Changing a nanobody against a PqqD family protein

The target is a PqqD family protein from Pseudomonadota: MIRFDVDGKRFVSDPLDGETIVMDTVSGRLFLLEQGAAVLWDSITRGAGRDALIAAVQSRGGAVREAQDFLDRLLALGLASEAAVDDATELPDTTGQWPADLGSFLLTQYDDMTSIITMDPIHDIDPQRGWPFDGRD

The starting nanobody, numbered sequentially along its chain: QVQLVETGGGLVQPGGSLKLSCAASGSDVSNYIMGWYRQAPGKQRELVATMIGTTPTNSEDSVKGRFTISRDNAKNTVYLQMNSLKPEDTAVYYCNALRLKDGVQAYWGQGTQVTVSS

Here is the predicted structure of the unmutated complex.
Amino acid sequence: MIRFDVDGKRFVSDPLDGETIVMDTVSGRLFLLEQGAAVLWDSITRGAGRDALIAAVQSRGGAVREAQDFLDRLLALGLASEAAVDDATELPDTTGQWPADLGSFLLTQYDDMTSIITMDPIHDIDPQRGWPFDGRD
Amino acid sequence: QVQLVETGGGLVQPGGSLKLSCAASGSDVSNYIMGWYRQAPGKQRELVATMIGTTPTNSEDSVKGRFTISRDNAKNTVYLQMNSLKPEDTAVYYCNALRLKDGVQAYWGQGTQVTVSS
Repeated sequence: MIRFDVDGKRFVSDPLDGETIVMDTVSGRLFLLEQGAAVLWDSITRGAGRDALIAAVQSRGGAVREAQDFLDRLLALGLASEAAVDDATELPDTTGQWPADLGSFLLTQYDDMTSIITMDPIHDIDPQRGWPFDGRD
Repeated sequence: QVQLVETGGGLVQPGGSLKLSCAASGSDVSNYIMGWYRQAPGKQRELVATMIGTTPTNSEDSVKGRFTISRDNAKNTVYLQMNSLKPEDTAVYYCNALRLKDGVQAYWGQGTQVTVSS
């Protein structure tokens, strides 16, 4: 049986304003998880497995393909890994507190905090644009 | 739309302590990634400590174990406790509020000077 594993010393996360922020403390990269992505992340940090999570998404009428793509993206980015566990191991049930509507599974990656450190006061930043401004016009 | 005002800076001897405050208005600090940054003359601004939700992190090796970020949501204020201060800690210290939802929004205070000198 396969469960997710997150290095909790490296990847620090907490809810913020209804979403979840994940920081990679080695690189300083930030990740914003919204809607169903935040829900799945919380379950993953509690030791959930892929098959149980996807079954729960399906049973709630959620977007199973989007959930699968999000989980694969977490693995590709190195935010989580998969670990083999004994088939007799009972994985925790993490889905009892899920909202009824999971929405989409949204993950946004930002550059490391060093790029953010150079921001001007009172300054909006689009992560796709980088750090474009010398000051406020 | 948040405004940030830092206080608590000053002159202190090596080995001393200071506690910086960042008072926020216009929005709740609980809606932001809160951080403390510093900039010494001729150096780039650097992250000192950050707080994601209720979880603090110290991301700068030179201050590990000496500086602690905390917050008081009732006072809408974030703190930086600075212990075992060294001359190398001399800088202007800035509070930052960062929100990633609906585009990156970053707000800075005007800074407070910390000078560590014998």

Every structure and binding effect described here was predicted by computation, not measured.

The first step made two changes in the binder's CDR2, G53M and T57Q. G53 had only grazed target D14, P15 and L16, and T57 had grazed M23. The pair seemed to leave predicted affinity lower, so the starting sequence remained the parent. M53 settled against those same three residues and Q57 against target V12, while the binder shifted. The added contacts did not explain the loss.

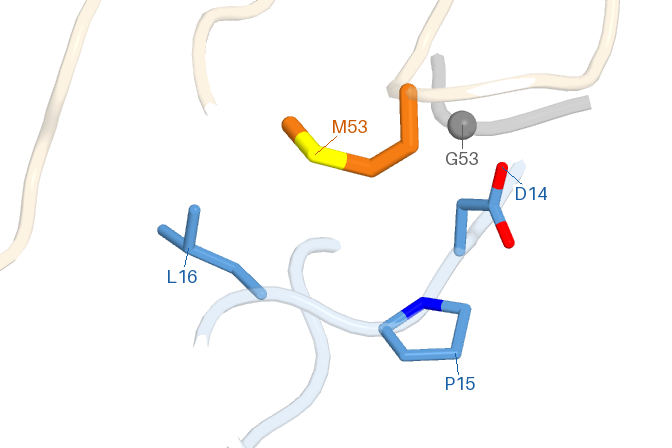
G53M beside target D14, P15 and L16, with the old side chain gray, the new one orange and target residues blue. Throughout, dashed lines are the polar contacts of just the one model drawn; only those that persist from model to model count as bonds in the text.

Next came T55N in CDR2 and R99H in CDR3. T55 had rested on target V12 and hydrogen-bonded to D14, and R99 had formed a salt bridge with D17. Assessed against the target, the variant showed a predicted loss in affinity and was dropped. N55 kept a backbone hydrogen bond to D14 and added a bond to the S13 backbone, but H99 found no steady partner. Histidine is shorter than arginine and mostly uncharged, so the missing salt bridge was a plausible, though unisolated, cause.

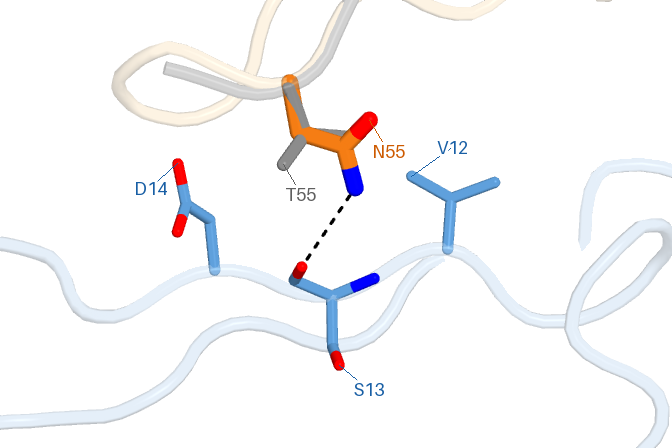
T55N with target V12, S13 and D14.

The third step paired N31Q in CDR1 with L100D in CDR3. N31 had brushed target L16 and D17, while L100 had lain against I21 and Y110. The predicted verdict was greatly reduced binding, and the parent stayed. No reliable binding geometry emerged. Placing a negative charge against hydrophobic side chains was the likelier problem, since aspartate is costly to strip of water.

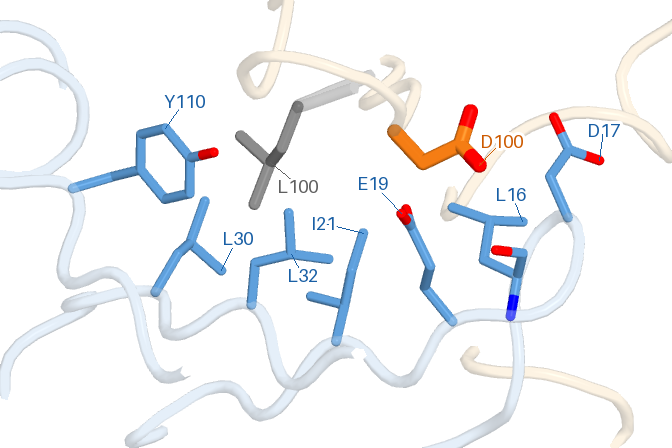
L100D among target residues including I21, L30, L32 and Y110.

N31K and T57I followed, at binder positions that had only light contact with the target, N31 with L16 and D17, and T57 with M23. With these changes, the binder was predicted to bind more tightly, and the variant became the parent sequence. K31 still only skimmed its neighbors, whereas I57 packed against target V12, M23 and T25. Isoleucine keeps threonine's branched shape but offers more hydrophobic surface, which probably suited this patch, although the lysine may also have contributed.

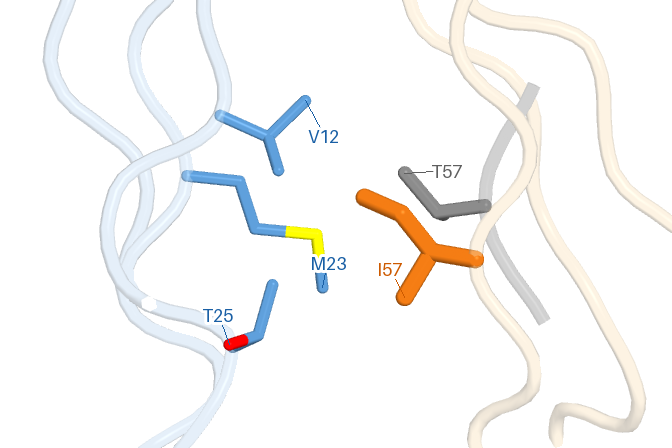
T57I with target V12, M23 and T25.

The fifth step combined the reversion K31N with I52F in CDR2. K31 had been at the edge of target L16 and D17, and I52 had sat on I21 and M23. Modelled affinity seemed to end up lower, and neither change was kept. N31 hydrogen-bonded to the D17 backbone and F52 spread across target V12, S13, I21, V22 and M23, but binder T54 lost a hydrogen bond to D14. The ring may have nudged the loop out of place.

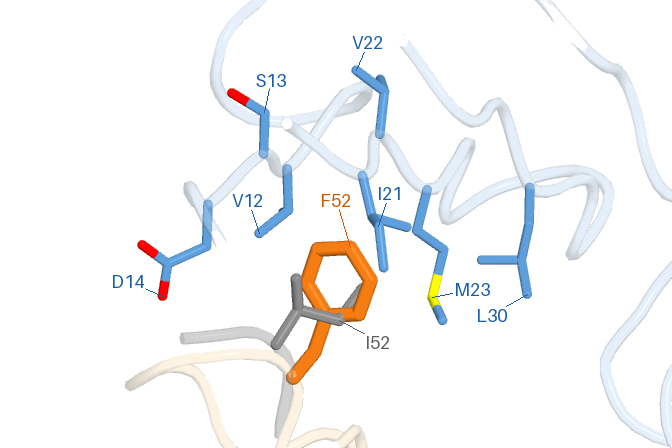
I52F among target residues including V12, I21, V22 and M23.

In CDR3, V104P and A106S were then tried together. V104 had leaned on target I116, and A106 had just reached D120. This variant gave essentially no change in predicted affinity and was not adopted. P104 touched target I116 and Y110, and S106 only grazed D134. One small nonpolar side chain had apparently stood in for another at 104.

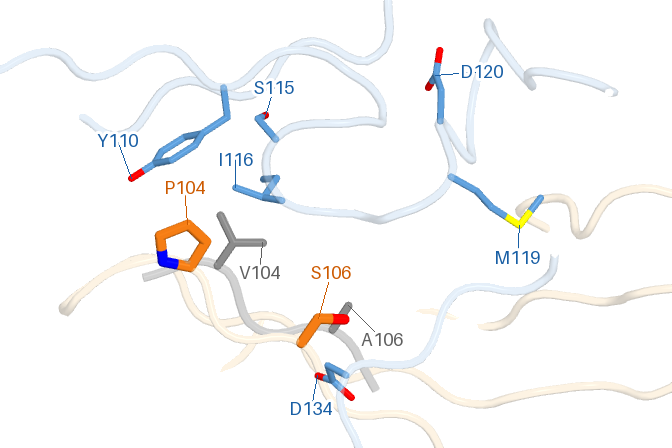
V104P and A106S near target Y110, I116, D120 and D134.

I52W was tested alone, replacing the binder isoleucine that rested on target I21 and M23. The computed verdict was much weaker binding, so the parent was retained. The complex could no longer be modelled with confidence. Taken with the phenylalanine variant, this suggested too little room for an aromatic ring.

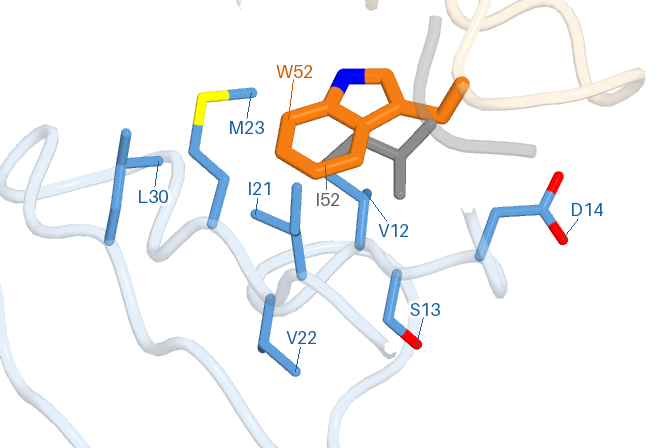
I52W among target residues including D14, I21 and M23.

The eighth step was L100Q. In the parent sequence, this CDR3 leucine nestled among target I21, L32, Y110 and I116. With the change, the binder was expected to bind far less tightly, and leucine stayed. Q100 touched L30 and Y110 and made a backbone hydrogen bond to Y110, but left the other three partners. As with aspartate, a polar group seemed a poor match for this hydrophobic site, even without a charge.

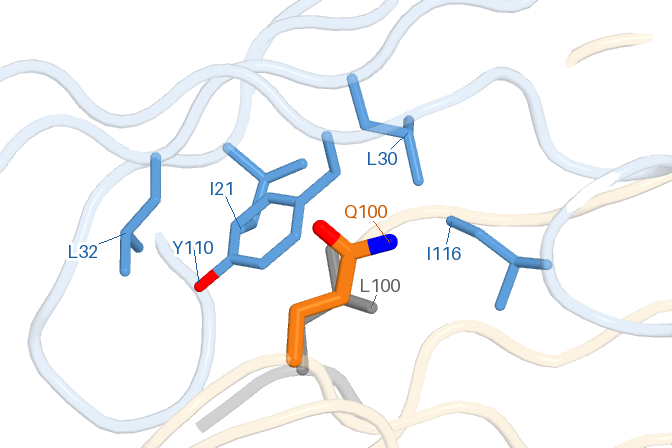
L100Q with target I21, L30, L32, Y110 and I116.

T55I changed a CDR2 residue whose steady contact in this parent was target V12. It seemed to leave predicted affinity about where it was, and was not carried forward. I55 lay against both V12 and D14. Evidently the threonine hydroxyl was dispensable here, and extra hydrophobic surface offered no clear advantage.

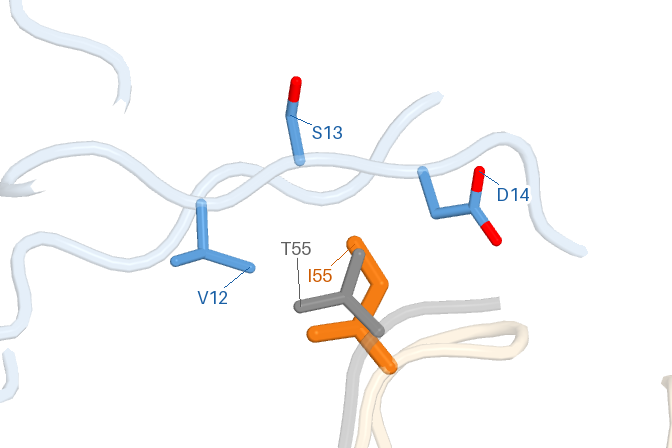
T55I with target V12, S13 and D14.

T50V altered a CDR2 threonine that touched target M23. Against the target, the variant showed a computed gain in affinity and became the parent. V50 contacted both M23 and the helix residue M113, and as the binder shifted, its framework Y37 came to rest on target T114. Valine is nearly threonine's shape, with a methyl in place of the hydroxyl, so it probably fitted better between two nonpolar methionines.

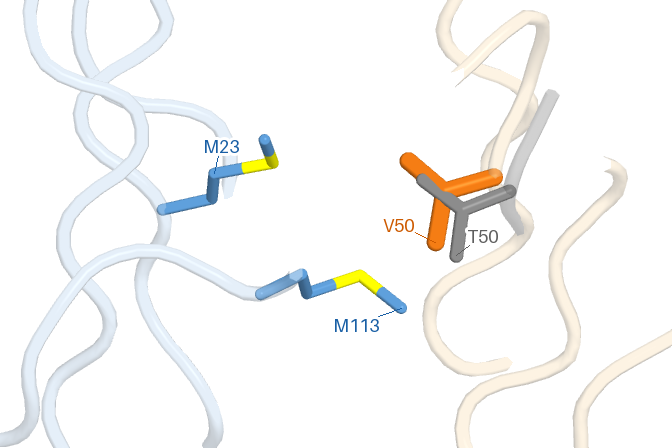
T50V with target M23 and M113.

The next change was S30N in CDR1, where serine had only brushed target L16. The predicted verdict was roughly unchanged binding, and the parent stood. N30 remained at the fringe of L16 and D17, probably too far out to matter.

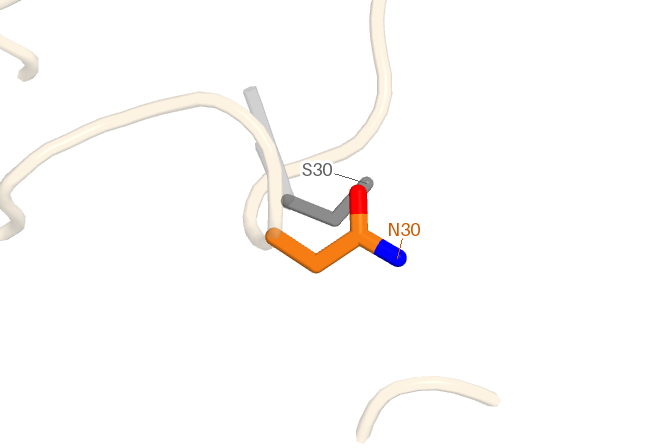
S30N, with no target residue close enough to be drawn.

L98Q replaced a CDR3 leucine that lay along target helix residues M113, I116 and I117. With it, the binder was predicted to bind less tightly, and the change was discarded. Q98 kept only I116. Binder L100 picked up target I21, but binder I33 and V50 both lost M113, and Y37 lost T114. The leucine seemed to support a shared hydrophobic cluster that a polar amide loosened.

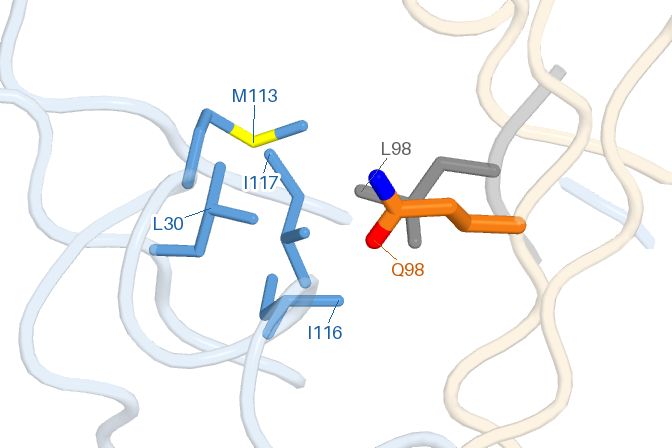
L98Q with target L30, M113, I116 and I117.

Y32R, in CDR1, exchanged a tyrosine that had minimal contact with target L16. It seemed to lower modelled affinity, so tyrosine was retained. R32 touched L16 just as faintly, leaving the loss unexplained by contacts with the target.

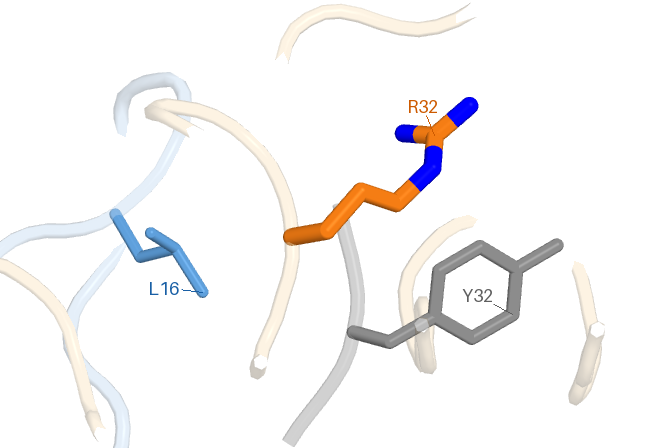
Y32R beside target L16.

The fourteenth step combined T55R in CDR2 with N96V in CDR3. In this parent, T55 touched target V12 and hydrogen-bonded to D14, and N96 sat against I117. The variant brought a predicted gain in affinity, and both changes passed into the parent sequence. R55 lay across V12 and D14 and hydrogen-bonded to the S13 backbone, while V96 stayed on I117. Valine plausibly matched that isoleucine better than asparagine had, and arginine's charge may have suited the acidic surroundings, though no salt bridge appeared. Neither change could be credited alone.

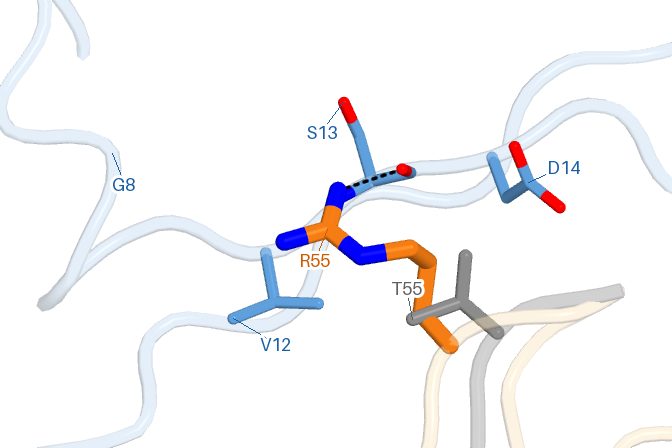
T55R with target G8, V12, S13 and D14.

S30K returned to the CDR1 serine on the outskirts of target L16 and D17. The computed verdict was much the same binding, and serine stayed. K30 made only glancing contact and formed no salt bridge, while binder W108 gained a contact with target W131. Position 30 again seemed peripheral.

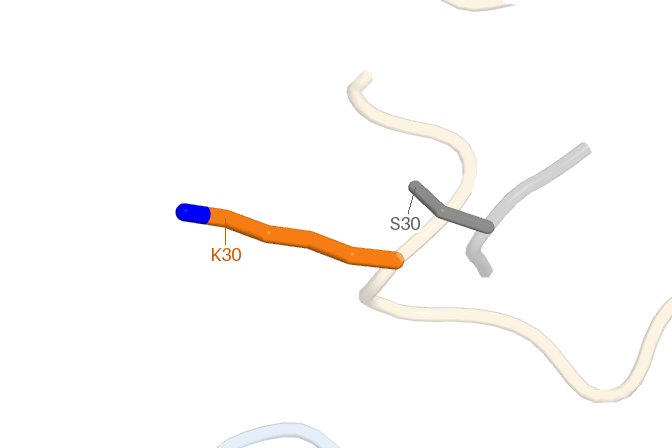
S30K, with no target residue near enough to be shown.

Y32W in CDR1 was then paired with T54E in CDR2. Y32 had grazed target L16, and T54 had hydrogen-bonded to D14 through both backbone and side chain. With these changes, the binder was predicted to bind far less tightly, and both were dropped. W32 had no lasting target contact, E54 kept only the backbone bond, and binder K31 moved from target D17 to L16. Swapping a hydroxyl for a negative charge beside an aspartate was probably costly, but the earlier result at position 32 left the tryptophan suspect too.

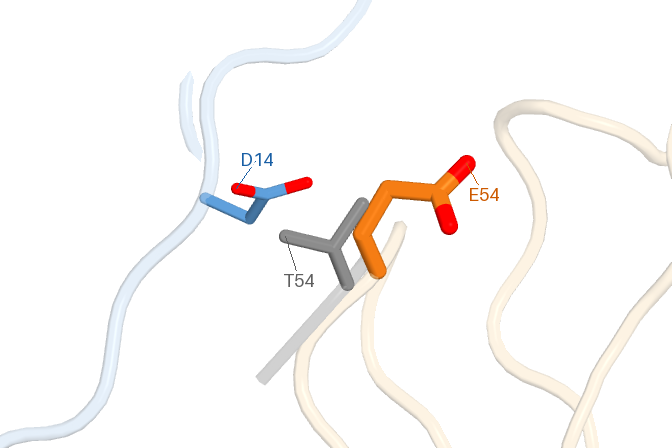
T54E beside target D14.

I52T put a smaller, polar residue in place of the CDR2 isoleucine on target I21 and M23. Predicted affinity seemed lower, and the parent was kept. T52 retained both contacts and added a hydrogen bond to D14, while binder R55 left D14 and traded its bond to the target's S13 backbone for one to G8. The new bond apparently did not repay the reduced hydrophobic surface and the rearrangement.

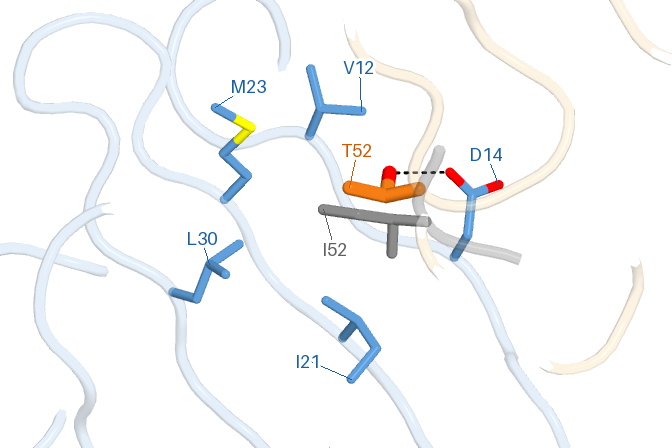
I52T among target residues including D14, I21 and M23.

The best design came from the fourteenth step. It carried N31K, T50V, T55R, T57I and N96V, had a confidently modelled interface, and was predicted to bind far better than the start.

Its sequence was: QVQLVETGGGLVQPGGSLKLSCAASGSDVSKYIMGWYRQAPGKQRELVAVMIGTRPINSEDSVKGRFTISRDNAKNTVYLQMNSLKPEDTAVYYCVALRLKDGVQAYWGQGTQVTVSS

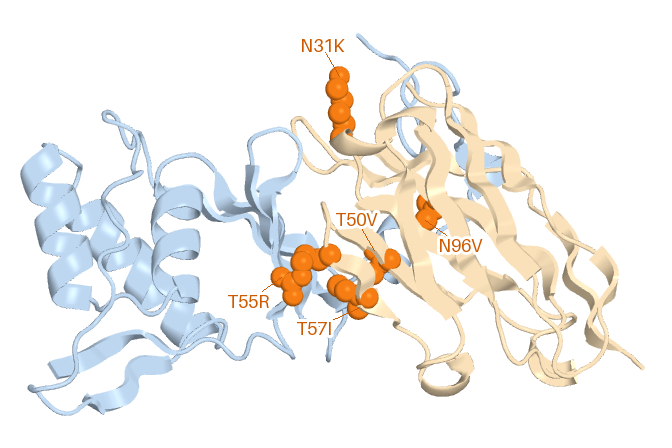
The whole final complex, with the target pale blue, the binder pale orange and side chains that differ from the start as orange spheres.

The predictions favored nonpolar, non-aromatic side chains of modest size over the target's hydrophobic surface. Binder V50, I52 and I57 covered the strand residues V12, I21 and M23, and L100 sat by L30 and Y110. Binder V96, L98 and V104 met the helix at M113, I116 and I117, assisted by framework Y37 and W108. Around this core, the favored design answered the target's acidic residues with a hydroxyl at T54 for D14, and positive charges at R99 and K101 for D17 and E19, though none of these was tested alone.

The predictions argued against polar replacements at binder positions 50, 52, 98 and 100, aromatic rings at 52 and, less certainly, an acid at 54 or the loss of R99. They also favored keeping Y32, for reasons the contacts did not reveal. Position 30 tolerated both alternatives tried, and 55 accepted quite different side chains. Additional contacts alone did not reliably signal tighter predicted binding.